The target was an acyl carrier protein from Magnetococcaceae.

Target sequence: MSATDAAFTAIRETLSEIIANRGETPPEITLETSVRETVVLDSFEWAEFAIAIELKLGADPFDRMRERNADIHRVADIVALFDPA

Starting antibody Fv, numbered sequentially along each chain: VH: DVQLQESGPSLVKPSQTLSLTCSVTGDSISSSDWSWIRKFPGNRLEYMGYVRLNGGTVYNPSLKSRISITRDTSKNQYYLDLNSVTTEDTATYYCANAVLYYWGQGTLVTVSA VL: DIVLTQSPATLSVTPGNSVSLSCRASQSVIFHLHWYQQKSHESPRLLIKFASFLESGIPSRFSGSGSGTDFTLSINSVETEDFGMYFCQQLDRKSSTFGGGTKLEIK

All structures and binding changes here were computed, and none was measured.

The first step was VH D33E/V99I with VL E55D. VH D33 hydrogen-bonded to target S43, VH V99 packed against target S43 and F44, and VL E55 had no steady contact. Predicted affinity fell sharply, so the starting design remained the incumbent. The variant could not be placed confidently on the target. Isoleucine may have crowded target F44, but no substitution was tested alone.

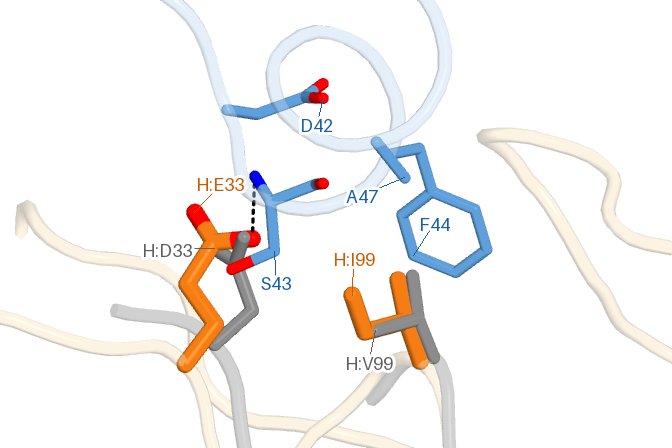
VH D33E/V99I near target D42, S43, F44 and A47, with old side chains gray, new ones orange and target residues blue. Each close-up shows one of several predicted models, with close polar atoms joined by dashes; the description keeps to bonds found in a majority of the models.

Step 2 combined VH I29V/L53F with VL F31N. Only VH L53 had a steady contact, against target D42. Carrying these, the Fv was predicted to be a stronger binder, and it became the incumbent. VH F53 reached target V40 as well as D42, although VH D33 lost a backbone hydrogen bond to target S43. The broader ring plausibly covered more of this loop, but the other substitutions may have contributed.

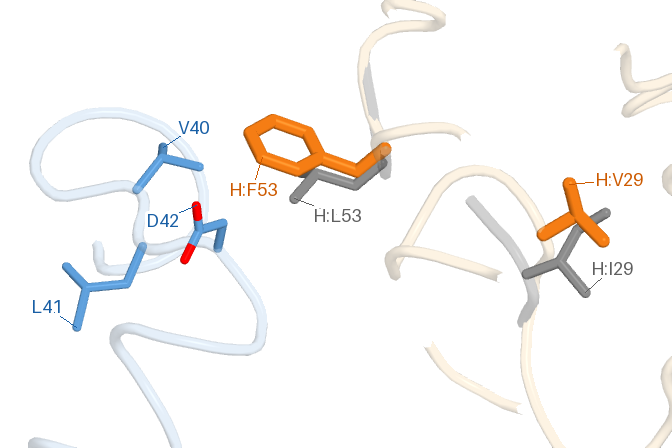
VH L53F/I29V beside target V40, L41 and D42.

Next came VH S32D/V99L with VL F53Y/K94E. VH S32 hydrogen-bonded to target S43, VH V99 lay against target S43 and F44, VL F53 covered target I51, E54 and L55, and VL K94 had no steady partner. This variant was modelled to bind much more loosely and was dropped. VH L99 kept its partners, but VH D32 only grazed target S43 and VL Y53 retained just I51. VH Y50 gained a hydrogen bond to target D42, while the VL K49 salt bridge to target D60 and some packing by VH D33 and A98 disappeared. Adding negative charge against an acidic target may have hurt.

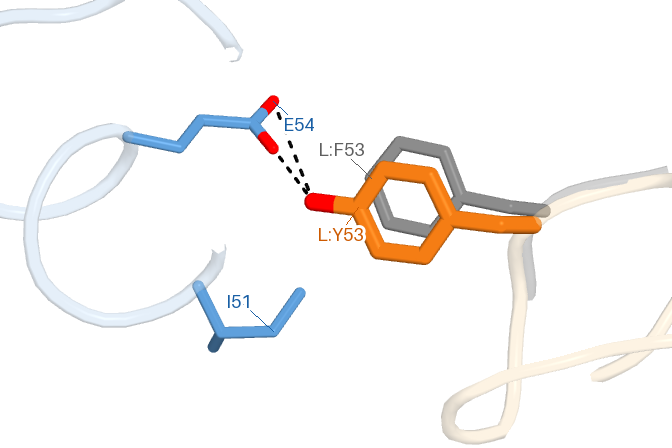
VL F53Y near target I51 and E54, with the old binder laid onto the new pose.

Step 4 tried VH Y101R with VL K49F/F53P/R93Y. VH Y101 brushed target A47, and VL F53 covered the target's I51 patch. VL K49 touched target I51 and paired with D60, while VL R93 paired with target D42 and E45. Computed affinity was badly compromised, and the incumbent stayed. No reliable pose emerged. Neutral rings cannot replace those salt bridges, and proline offers little of phenylalanine's surface.

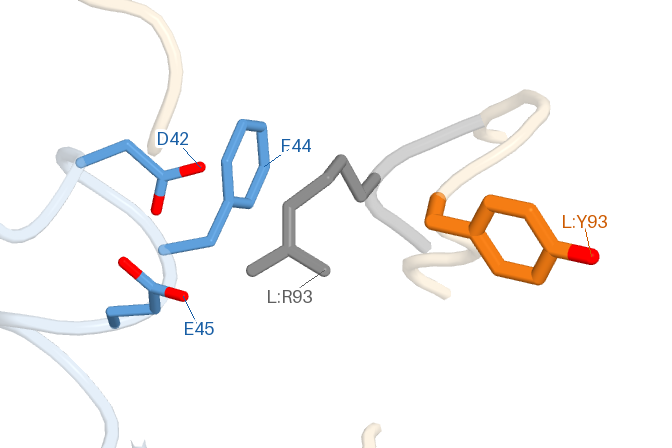
VL R93Y near target D42, F44 and E45, with the variant laid onto the earlier design's pose.

Step 5 was VL H32K/K49S/R93Y. VL H32 lightly touched target E48, while VL K49 and R93 supplied the salt bridges to target D60, D42 and E45. The result was probably a far weaker binder than the incumbent and was discarded. Its position on the target was uncertain. A new lysine near target E48 apparently could not compensate for removing the established charge pairs.

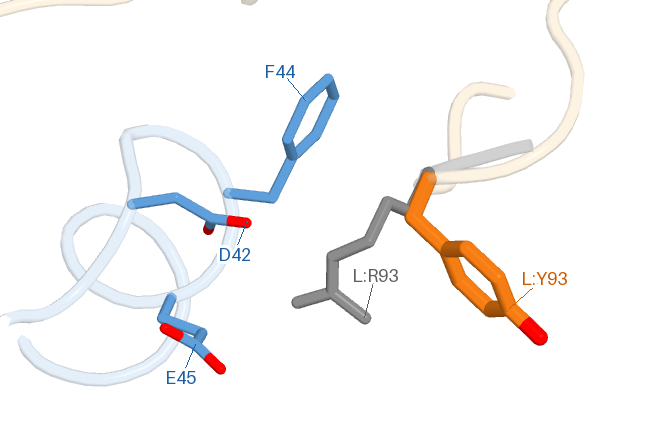
VL R93Y beside target D42, F44 and E45, with the variant superimposed on the earlier design's pose.

VH S32D/D33N with VL L91F followed. Both VH residues hydrogen-bonded to target S43, and VL L91 packed against target F44. Binding was predicted to be much looser, so none was kept. The model found no convincing pose. The larger ring may have crowded target F44, or the VH pair may have disturbed the hydrogen bonding around S43.

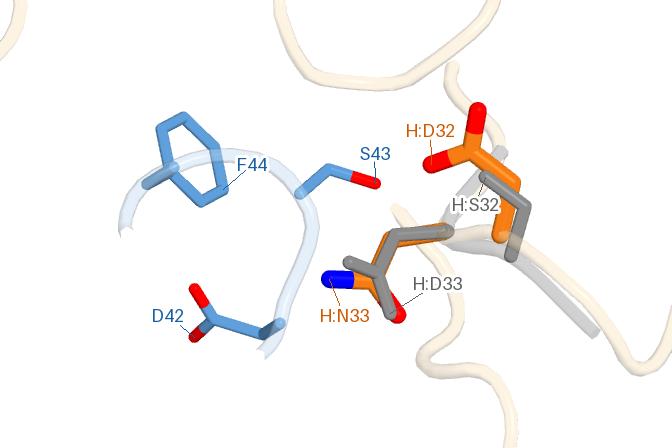
VH D33N/S32D near target D42, S43 and F44, with the variant laid onto the earlier design's pose.

Step 7 brought VH S31D/D33E/L100A with VL E55D. Only VH D33 had steady contacts, bonding to the side chain and backbone of target S43 close to the like-charged D42. Predicted affinity improved, making this the incumbent. VH E33 preserved those bonds, VH D31 grazed target R36, and VH A100 and VL D55 had no steady partners. VH Y102 gained a hydrogen bond to target R66, while VH S32 lost its own to S43. The source of the gain was unclear. Since VH D33E and VL E55D were tolerated here, VH V99I became the main suspect in step 1, albeit on a different background.

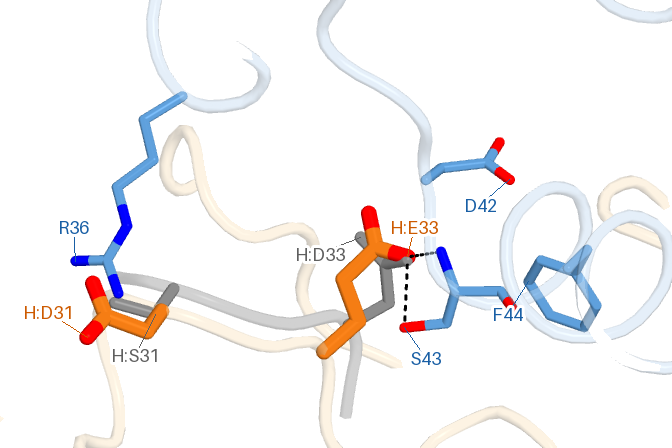
VH D33E/S31D with target R36, D42, S43 and F44.

Step 8 joined VH F53Y/A98F to VL F53V/D92M. VH F53 rested on target V40 and D42, and VL F53 on target I51 and L55. VH A98 packed against target F44, which VL D92 just brushed. With these, the Fv was expected to be a far weaker binder, and the incumbent stood. No pose was trustworthy. Phenylalanine may not have fitted the alanine's space, and valine probably covered less of the target helix.

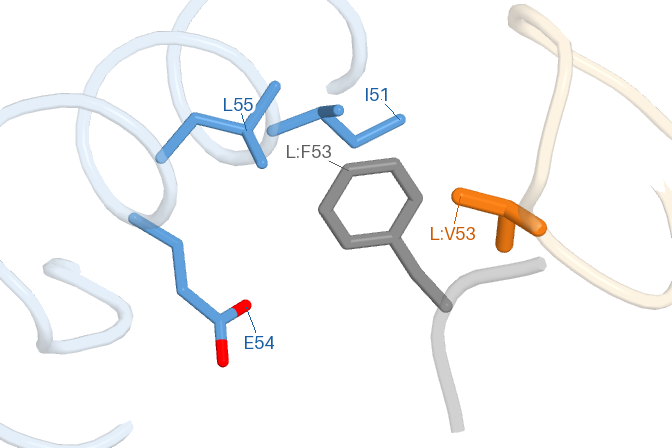
VL F53V facing target I51, E54 and L55.

Then came VH A98G with VL H32R/L91N/D92T. VH A98 and VL L91 packed against target F44, while VL D92 and H32 grazed target F44 and E48 respectively. The variant was modelled to hold the target far more loosely and was set aside. It had no dependable pose. Deleting a methyl group and replacing leucine with a polar amide probably deprived target F44 of nonpolar cover.

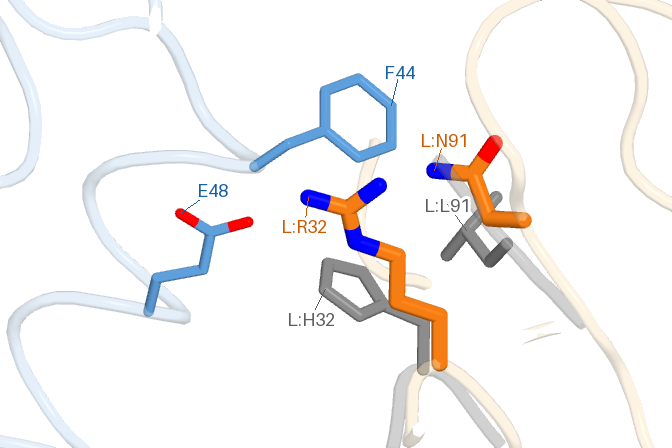
VL H32R/L91N near target F44 and E48, with the variant laid onto the earlier design's pose.

Step 10 was VH S32G/R52S with VL I30E/K94S. VH S32 by now only skimmed target S43, and the others had no steady contacts. Computed affinity rose, and all were carried forward into a new incumbent. The new residues added no contacts themselves, but VL H32 gained a hydrogen bond to target E48 and VH F53 lost touch with target V40. The benefit may have been indirect, through loop shape. The set also removed positive charge, so simple attraction to the acidic target could not explain it.

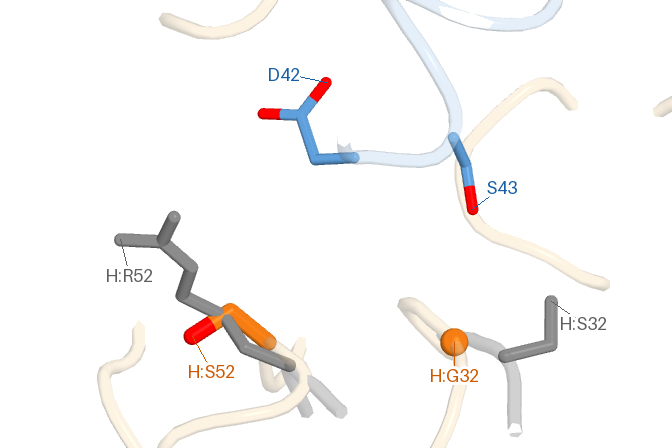
VH S32G/R52S near target D42 and S43.

Step 11 paired VH Y50W/A98L with VL S56N/L91Y. VL S56 lightly touched target D63, and the other old residues all packed against target F44. This was probably a much weaker binder than the incumbent, which was retained. The complex could not be modelled confidently. Every substitution around target F44 added bulk, which suggested an overfilled pocket.

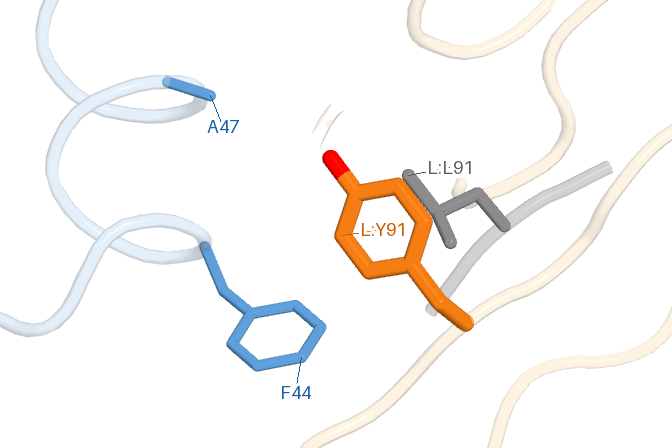
VL L91Y beside target F44 and A47.

Next was VH F53Q with VL F53I/S56A/R93V. VH F53 lay against target D42, VL F53 covered target I51, E54 and L55, and VL S56 grazed target D63. VL R93 packed on target F44 besides pairing with D42 and E45. Much looser binding was predicted, and the set was rejected. No clear pose formed. Valine lacks both arginine's charge and its reach, and losing the aromatic rings may have added to the cost.

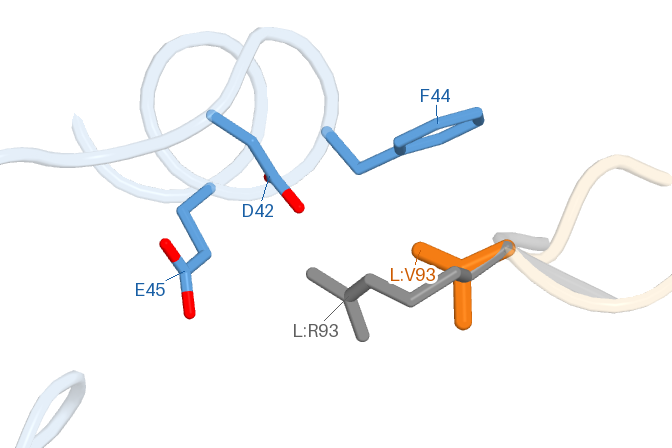
VL R93V near target D42, F44 and E45, with the variant placed on the earlier design's pose.

Step 13 tried VL F50W/F53E/S56K/D92R. VL F50 covered target A47, E48 and I51, and VL F53 continued along the helix to E54 and L55. VL S56 and D92 brushed target D63 and F44 respectively. Predicted affinity dropped steeply, leaving the incumbent in place. The binding geometry was unresolved. Glutamate probably suited neither the target's nonpolar I51 and L55 nor its acidic E54, and tryptophan may have been too large.

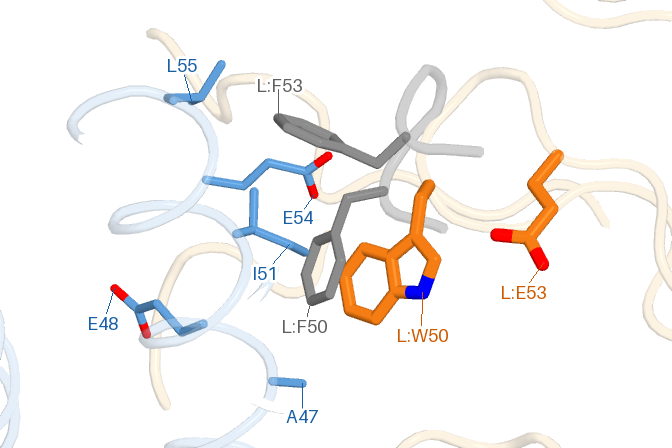
VL F50W/F53E facing target A47, E48, I51, E54 and L55.

Step 14 combined VH Y102F with VL F50N/S56D/D92N. VL F50 covered target A47, E48 and I51, while VH Y102, VL S56 and VL D92 only grazed target R66, D63 and F44, in that order. The Fv was expected to be a far weaker binder and was not kept. VL N50 held only target I51, and the bond from VL H32 to target E48 vanished. VL D56 formed a salt bridge with target R66 but sat near the acidic D63 and E67. The other new residues still made only glancing contact. Lost packing and repulsion probably outweighed the new bridge.

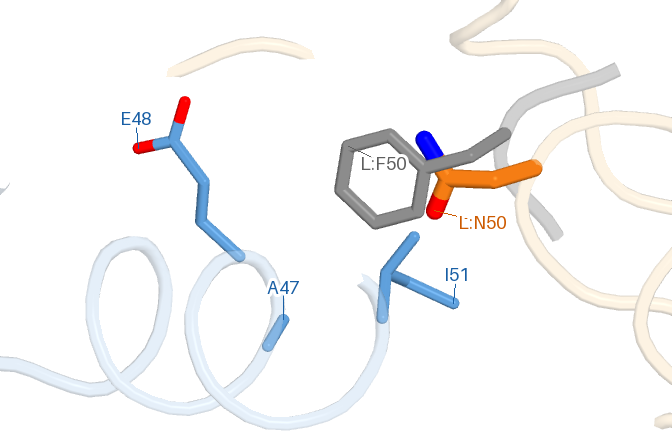
VL F50N beside target A47, E48 and I51.

VH Y50M/F53H with VL H32N came next. VH Y50 packed against target F44, VH F53 against target D42, and VL H32 hydrogen-bonded to target E48. The model predicted a much looser hold, so the incumbent stayed. It gave no credible pose. Flexible methionine may have supported target F44 less well than a flat ring, and asparagine may have fallen short of E48.

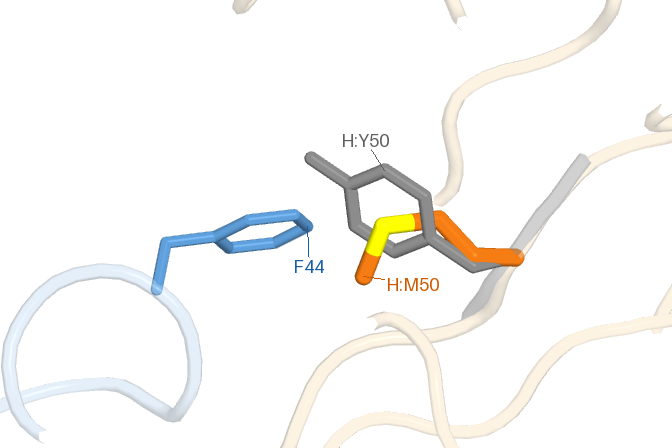
VH Y50M near target F44, with the variant laid onto the earlier design's pose.

Step 16 was VH Y50N with VL F50V/R93S. VH Y50 and VL R93 both touched target F44, the arginine also pairing with D42 and E45, and VL F50 covered target A47, E48 and I51. Computed affinity was heavily compromised, and the variant was dropped. It could not be positioned reliably. Each replacement was smaller, probably costing packing along with the salt bridges.

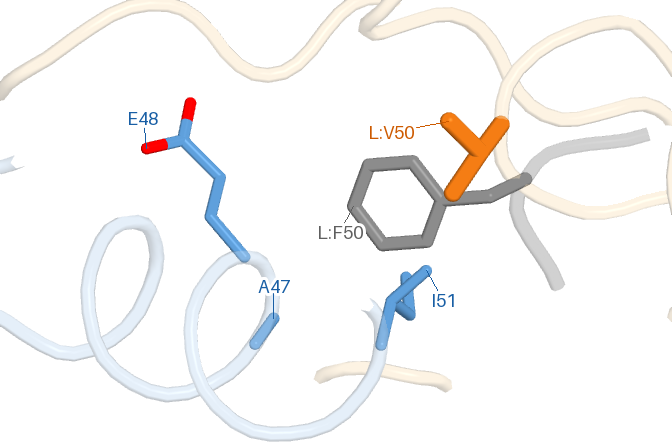
VL F50V facing target A47, E48 and I51.

Step 17 tried VL N31D/S56T/D92Y, whose old residues made only marginal contact with target I51, D63 and F44 respectively. Carrying these, the Fv was probably far weaker than the incumbent, which stood. No pose was well supported. The earlier contacts did not explain so large a loss, though tyrosine may have crowded target F44.

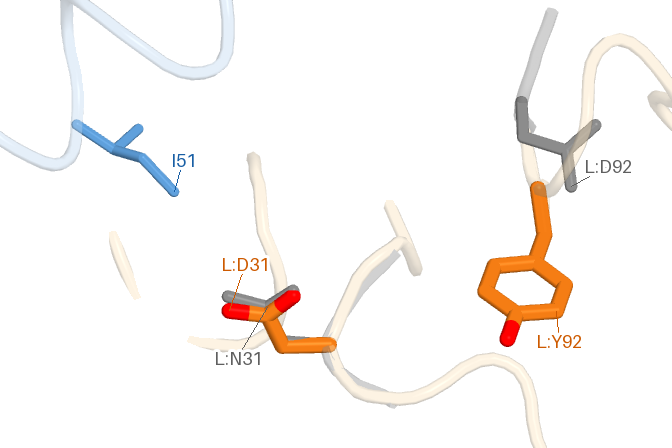
VL D92Y/N31D with target I51, the variant laid onto the earlier design's pose.

Step 18 joined VH G32S/Y102D to VL F53I. VH G32 and Y102 skimmed target S43 and R66 respectively, and VL F53 covered target I51, E54 and L55. The variant was predicted to bind more loosely and was not adopted. VH S32 regained its hydrogen bond to target S43 and VH F53 touched target V40 again, but VH D102 had no steady partner and VL I53 reached only I51. Reduced coverage of the target helix was a plausible cause.

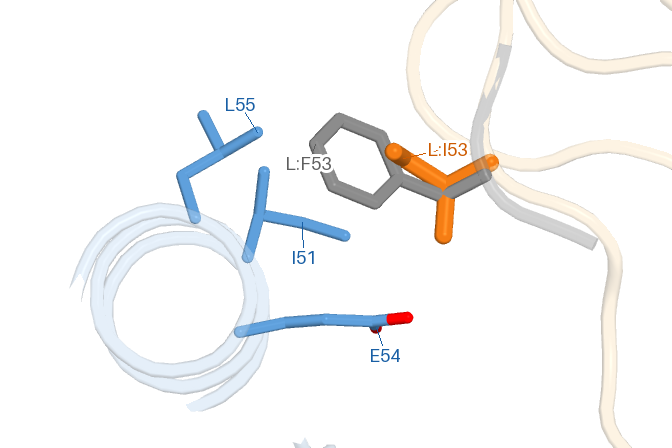
VL F53I beside target I51, E54 and L55.

The best design was therefore the one from step 10, carrying VH I29V/S31D/S32G/D33E/R52S/L53F/L100A and VL I30E/F31N/E55D/K94S. It had a confidently modelled interface and was predicted to bind far better than the start.

Final sequence: VH: DVQLQESGPSLVKPSQTLSLTCSVTGDSVSDGEWSWIRKFPGNRLEYMGYVSFNGGTVYNPSLKSRISITRDTSKNQYYLDLNSVTTEDTATYYCANAVAYYWGQGTLVTVSA VL: DIVLTQSPATLSVTPGNSVSLSCRASQSVENHLHWYQQKSHESPRLLIKFASFLDSGIPSRFSGSGSGTDFTLSINSVETEDFGMYFCQQLDRSSSTFGGGTKLEIK

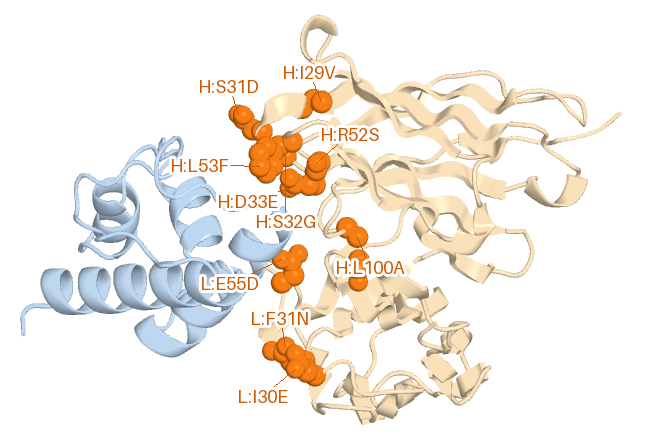
The whole final complex, with the target pale blue, the binder pale orange and side chains that differ from the start as orange spheres.

For this target, the predictions favored a snug, largely nonpolar pocket around target F44, built from VH Y50, A98 and V99 and VL L91. They favored phenylalanines at VL 50 and 53 along the target helix from A47 to L55, and another at VH 53 against target D42. The preferred polar partners were VL R93 for target D42 and E45, VL K49 for target D60, VL H32 for target E48, and an acidic hydrogen-bond acceptor at VH 33 for target S43. The modelled gains came with changes mostly at the margins. Because substitutions always came in groups, individual preferences remained inferences, but the predictions argued against enlarging or shrinking the pocket residues, replacing the VL phenylalanines, or removing the salt bridges.